# Designing a minibinder for single-stranded DNA-binding protein

The target is single-stranded DNA-binding protein.

Target sequence: MARGVNKVILIGNLGQDPEVRYTPNGNAVANVTLATSTTWRDKQTGELQERTEWHRIAFFNRLAEIVGEYLRKGSKIYIEGSLRTRKWQDKNGVDRYTTEIIANEMHMLDNRGGGNSGNYGNHSEGGASNKQSAPTSSQTPTAGDDSSVADFDDDIPF

Starting minibinder: GPITADDLRAIGEMMFDQVAEEFDLSPKDRRRLRKGFKKYEKKALRALKRRAEDEDGDYNDLMADFMFGAQDILYEEAEEIEEER

All structures and binding outcomes here are computational predictions, and none has been measured.

## M14→W/F68→M/Q71→E

Q: In the starting design, our first reference, binder M14 rests against target E19 and R21. Binder F68 lies on target R56, I57, A58 and E100, and binder Q71 hydrogen-bonds to R56. What does replacing all three do?

A: The modelled interface deteriorates sharply, leaving no reliable pose. Losing the broad F68 ring may matter, but the mutations cannot be separated here.

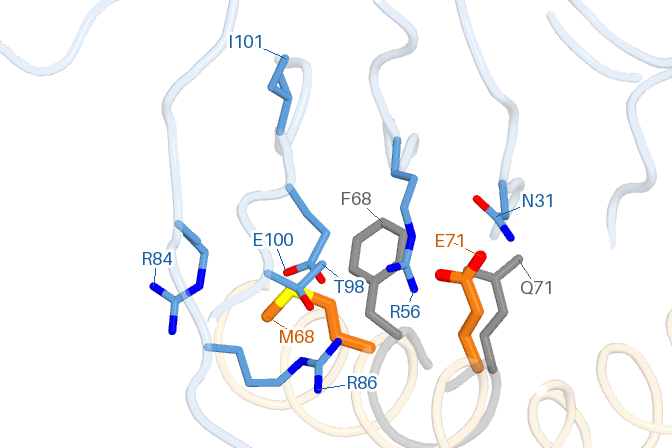
F68→M/Q71→E overlaid on the reference pose near target R56, R86 and E100, with old side chains gray, new ones orange and target residues blue. Throughout, dashed lines are the polar contacts of just the one model drawn; a bond that most other predictions lack is treated as absent in the text.

## R51→N/D72→N

Q: Binder R51, in helix 2, sits near the like-charged target R84. Binder D72, in helix 3, forms salt bridges with target R56 and R86, though it lies close to E100. How does neutralizing both fare?

A: It is predicted to impair binding. Binder N51 makes no lasting contact, and N72 hydrogen-bonds to target R56 and T98. The lost salt bridges probably outweigh any relief from repulsion, even though binder D65 now pairs with R86.

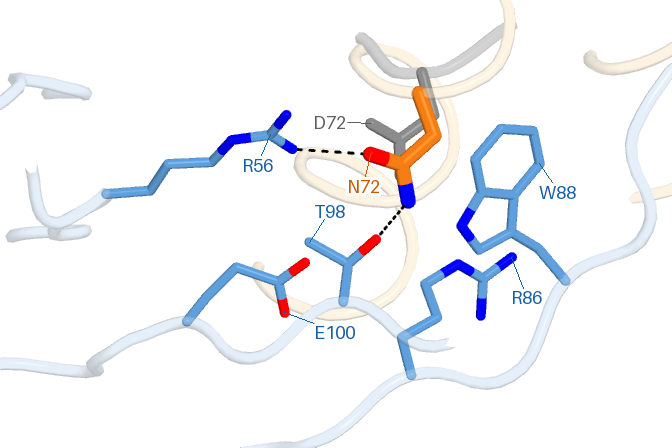
D72→N among target R56, R86, W88, T98 and E100.

## D7→K/N60→H/M67→V

Q: Binder D7, in helix 1, hydrogen-bonds to target T23 and N25. In helix 3, N60 touches target F60, and M67 covers target V29, N31 and A58. What follows from changing them together?

A: The variant scores far below the reference, with no dependable pose. Lysine cannot accept hydrogen bonds as aspartate does, and valine lacks methionine's reach, so either could contribute.

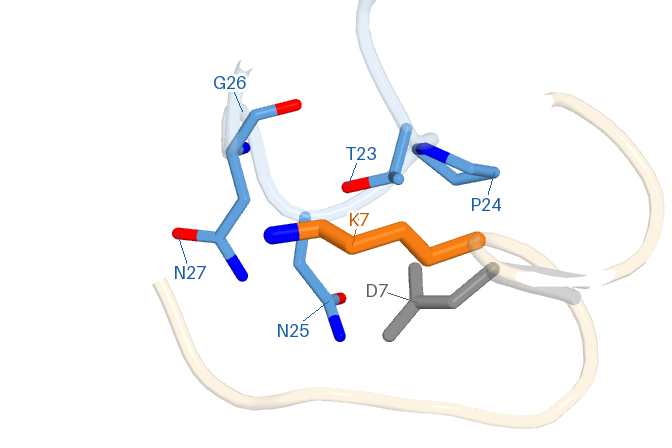
D7→K overlaid on the reference pose beside target T23, P24 and N25.

## D7→N/D61→E

Q: Suppose binder D7 becomes an amide, while D61, salt-bridged to target R84, grows longer. Does the prediction move?

A: The pair is predicted to be tolerated, without a gain, so the reference stays. Binder N7 still touches target T23 but loses the hydrogen bonds, while E61 keeps its bridge and reaches target I102. A loss and a gain may cancel.

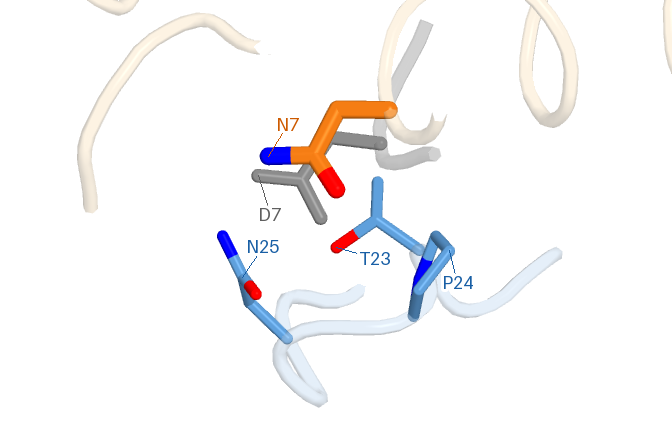
D7→N beside target T23, P24 and N25.

## E13→K/D17→S/F68→L

Q: Binder E13 only grazes target R21, whereas D17 forms a salt bridge with it. What if both acids go and binder F68, on the target's R56–A58 strand, becomes leucine?

A: This is predicted to be severely damaging, and no convincing pose emerges. A lysine near target R21, a missing salt bridge and a smaller side chain at 68 are all possible causes.

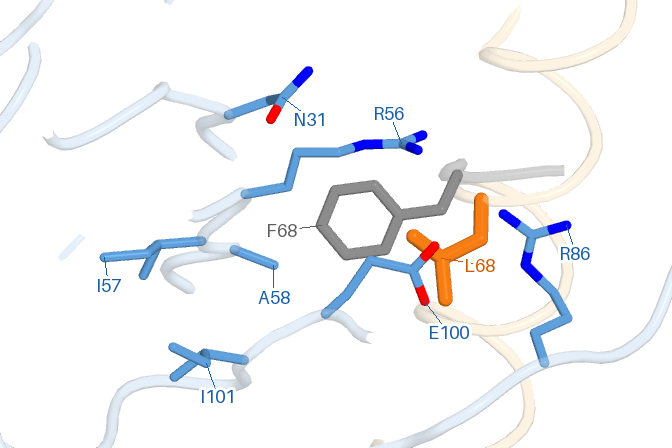
F68→L overlaid on the reference pose near target R56, I57, A58 and E100.

## M14→F

Q: Binder M14 lies in helix 1 against target E19 and R21. How does phenylalanine do there?

A: It is predicted to improve binding, and this variant becomes the reference. F14 keeps both contacts and adds target V20. A rigid, flat ring probably covers this stretch better than flexible methionine. The earlier tryptophan came with other mutations, so it does not establish a size limit.

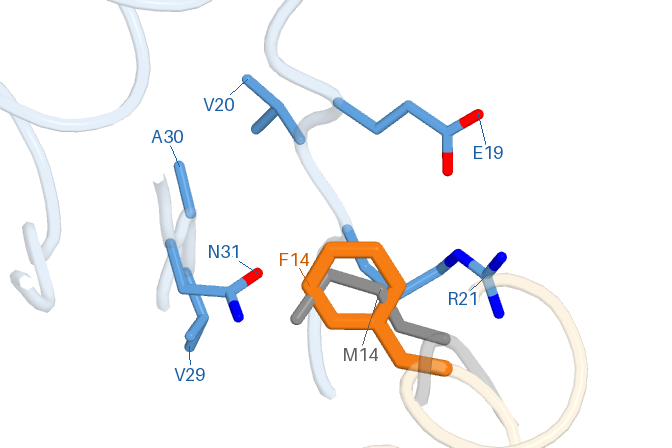
M14→F against target E19, V20 and R21.

## E76→I

Q: Binder E76, late in helix 3, hydrogen-bonds to the backbone of target K91 but sits beside the acidic D90. What does a hydrophobic replacement bring?

A: The variant scores level with the reference and is not kept. I76 leans on target W88 and K91. New packing and less repulsion may just compensate for the lost hydrogen bond.

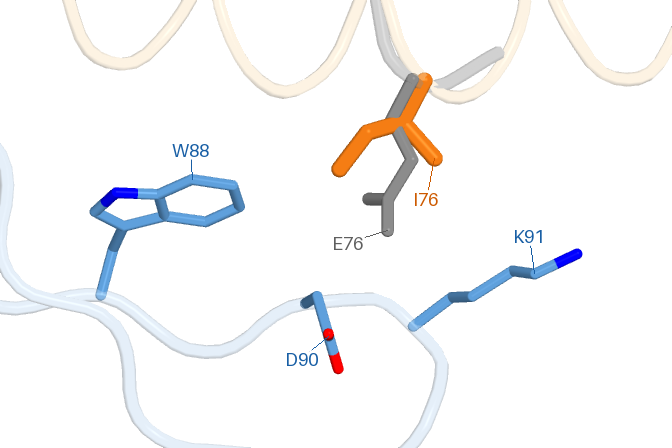
E76→I near target W88, D90 and K91.

## M67→N

Q: Binder M67 spans target V29, N31 and A58. What happens with asparagine in its place?

A: This single mutation is predicted to destabilize the complex severely, and no trustworthy pose remains. A short, polar amide probably cannot fill this largely nonpolar patch, and burying it would cost favorable contacts with water.

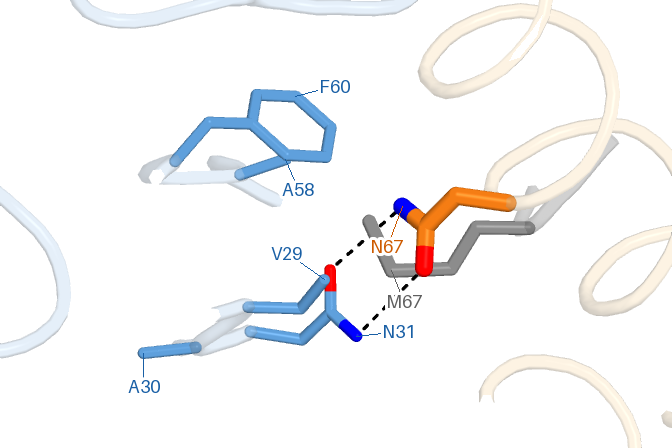
M67→N with target V29, N31, A58 and F60.

## G1→E/A64→W/D72→W

Q: Binder G1 has no regular target contact, A64 nestles against target F60 and I102, and D72 bridges target R56 and R86. How do one acid and two tryptophans fare?

A: The modelled interface deteriorates drastically, with no credible pose. Tryptophan may crowd the space that alanine occupies at 64, and it cannot form salt bridges at 72. Neither effect is isolated.

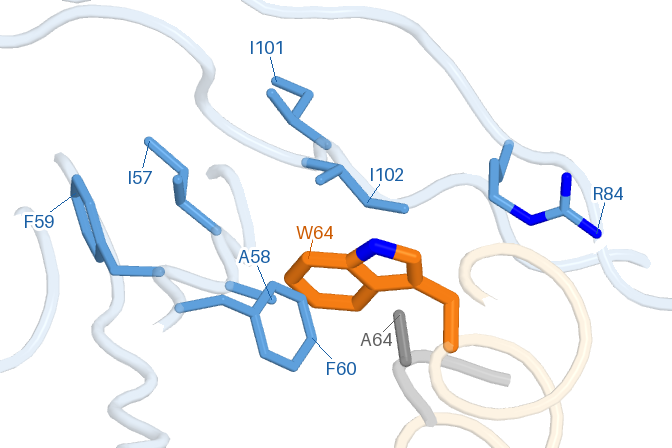
A64→W overlaid on the reference pose near target A58, F60 and I102.

## G1→S/E21→R/D61→E

Q: Binder G1 makes no consistent contact, binder E21 faces the like-charged target E19, and binder D61 pairs with target R84. What does this combination do?

A: It is predicted to be advantageous, and all three mutations carry forward. The new binder R21 forms a salt bridge with target E19, E61 adds contact with target I102, and S1 remains uninvolved. Turning repulsion into attraction is a plausible explanation, though the credit belongs to the set.

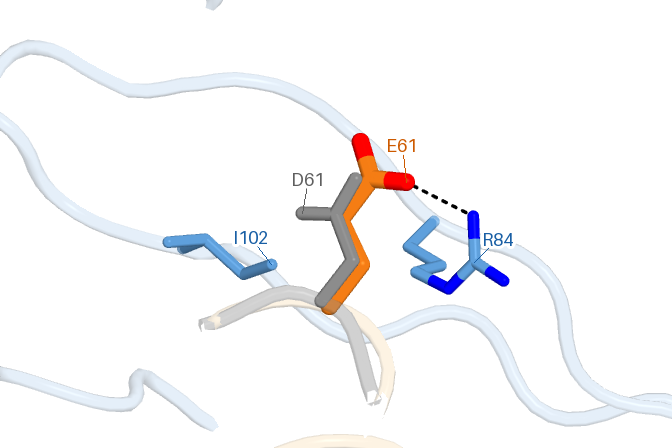
D61→E beside target R84 and I102.

## P2→N/I73→A

Q: Binder P2, in the opening loop, just brushes target N25, and I73, in helix 3, touches target W88. What results from replacing both?

A: The variant scores above the reference and replaces it. Binder N2 still only skims target N25, and A73 loses the W88 contact. The contacts do not explain this gain.

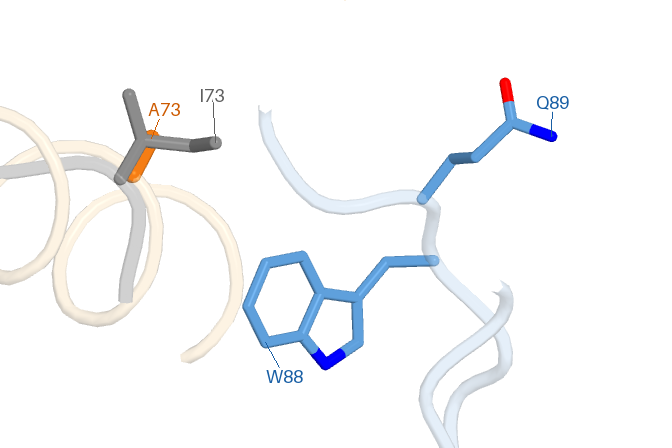
I73→A near target W88 and Q89.

## N60→Y/E80→D

Q: Binder N60 touches target F60, and binder E80 forms a salt bridge with target K91. Do a ring and a shorter acid make a difference?

A: Predicted binding is essentially unchanged, and the reference stands. Binder Y60 stays on target F60 and hydrogen-bonds to target N61, while D80 keeps the bridge. Both positions seem to allow some latitude.

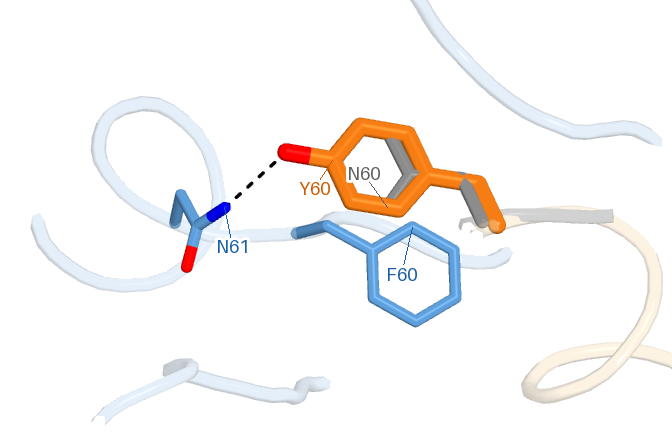
N60→Y beside target F60 and N61.

## Y59→S/N60→E

Q: Binder Y59 lies against target N27 and hydrogen-bonds to it, while binder N60 meets target F60. What if the first shrinks and the second becomes acidic?

A: The pair is predicted to be tolerated, with no advantage, and is not retained. Binder S59 loses contact, and E60 still touches target F60. Binder M63 now reaches target N27, perhaps making up for the missing ring.

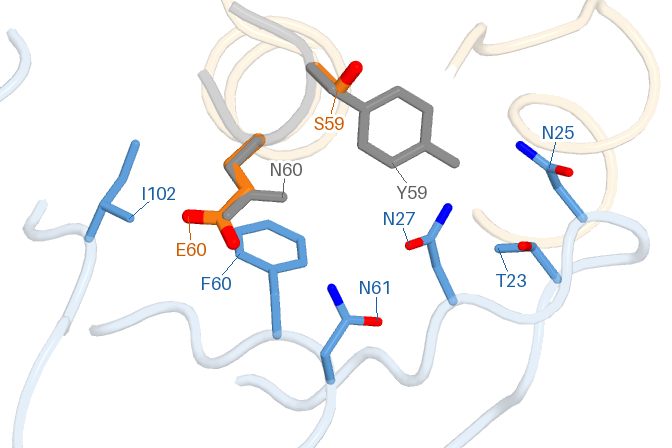
Y59→S/N60→E near target N27, F60 and N61.

## Q71→E

Q: Binder Q71, in helix 3, hydrogen-bonds to target R56. How does an acid fare opposite that arginine?

A: It is predicted to impair binding. E71 does form a salt bridge with R56, but binder helix 1 loses contacts: F14 with target V20, D17 with target R21, and Q18 with target N31. The new pairing may shift the binder at the expense of those interactions.

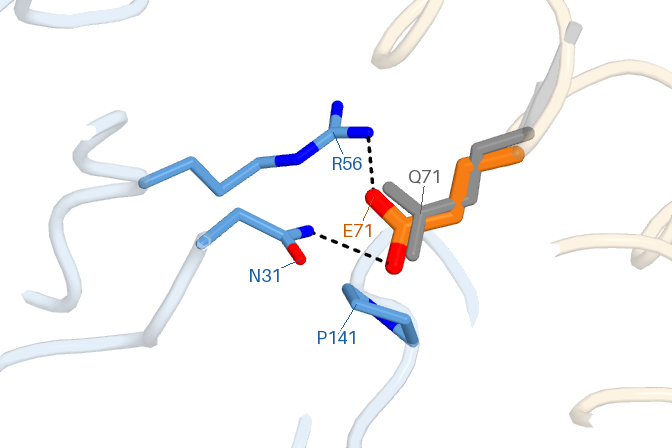
Q71→E near target N31 and R56.

## I3→V

Q: Binder I3 sits in the opening loop without a persistent target contact. What does trimming it do?

A: The modelled interface holds steady, and the reference is kept. V3 does not engage the target either, which probably explains the indifference.

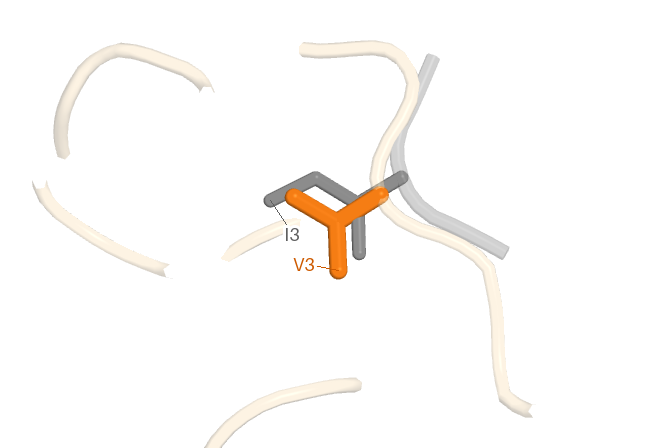
I3→V, with no target residue close enough to be drawn.

## D7→Y/E76→Q

Q: Binder D7 hydrogen-bonds to target T23 and N25, including the N25 backbone. Binder E76 touches target W88, D90 and K91. What comes of replacing both acids?

A: The variant scores far below the reference and has no reliable pose. Since position 76 accepted isoleucine, suspicion falls on the bulky Y7 against the target's loop, although it is never tested alone.

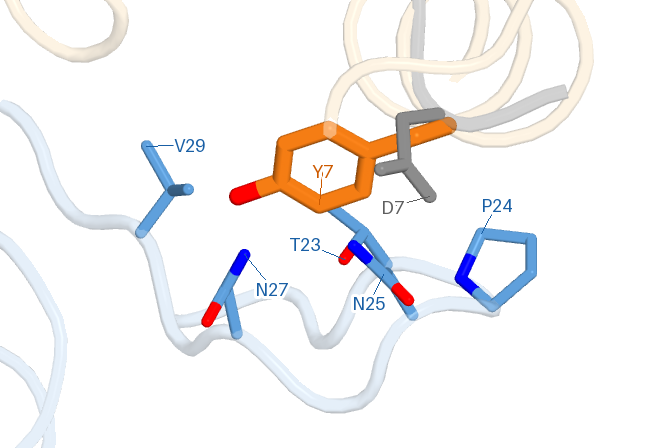
D7→Y overlaid on the reference pose near target T23, P24 and N25.

## The final design

The best design carries G1→S/P2→N/M14→F/E21→R/D61→E/I73→A. It scores far above the starting design, and its interface is predicted with confidence.

Final sequence: SNITADDLRAIGEFMFDQVAREFDLSPKDRRRLRKGFKKYEKKALRALKRRAEDEDGDYNELMADFMFGAQDALYEEAEEIEEER

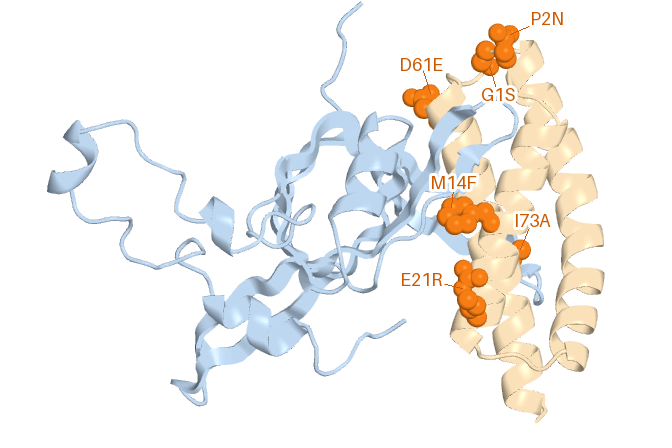
The final complex, with the target pale blue, the binder pale orange and side chains that differ from the start as orange spheres.

## What this target wants from a binder

The predictions favor a nonpolar center on binder helix 3: long, hydrophobic M67 over target V29 and A58, small A64 against target F60 and I102, and aromatic F68 on the R56–A58 strand. The evidence is direct for 67, whereas 64 and 68 change only in combinations.

Around that center, the favored design sets binder acids against target arginines, with E61 and D65 at R84, and D72 at R56 and R86. Position 71, however, does better as neutral glutamine than as glutamate.

On helix 1, the predictions favor phenylalanine at 14, along target E19–R21. The best design also has a small hydrogen-bond acceptor at 7, an acid at 17 facing target R21, and an arginine at 21 facing target E19. Binder positions 3, 59, 60, 76 and 80 appear more forgiving.

Avoid a short polar residue at 67 and glutamate at 71. Be wary of bulk at 7 or 64, and of giving up the ring at 68 or the charge at 72.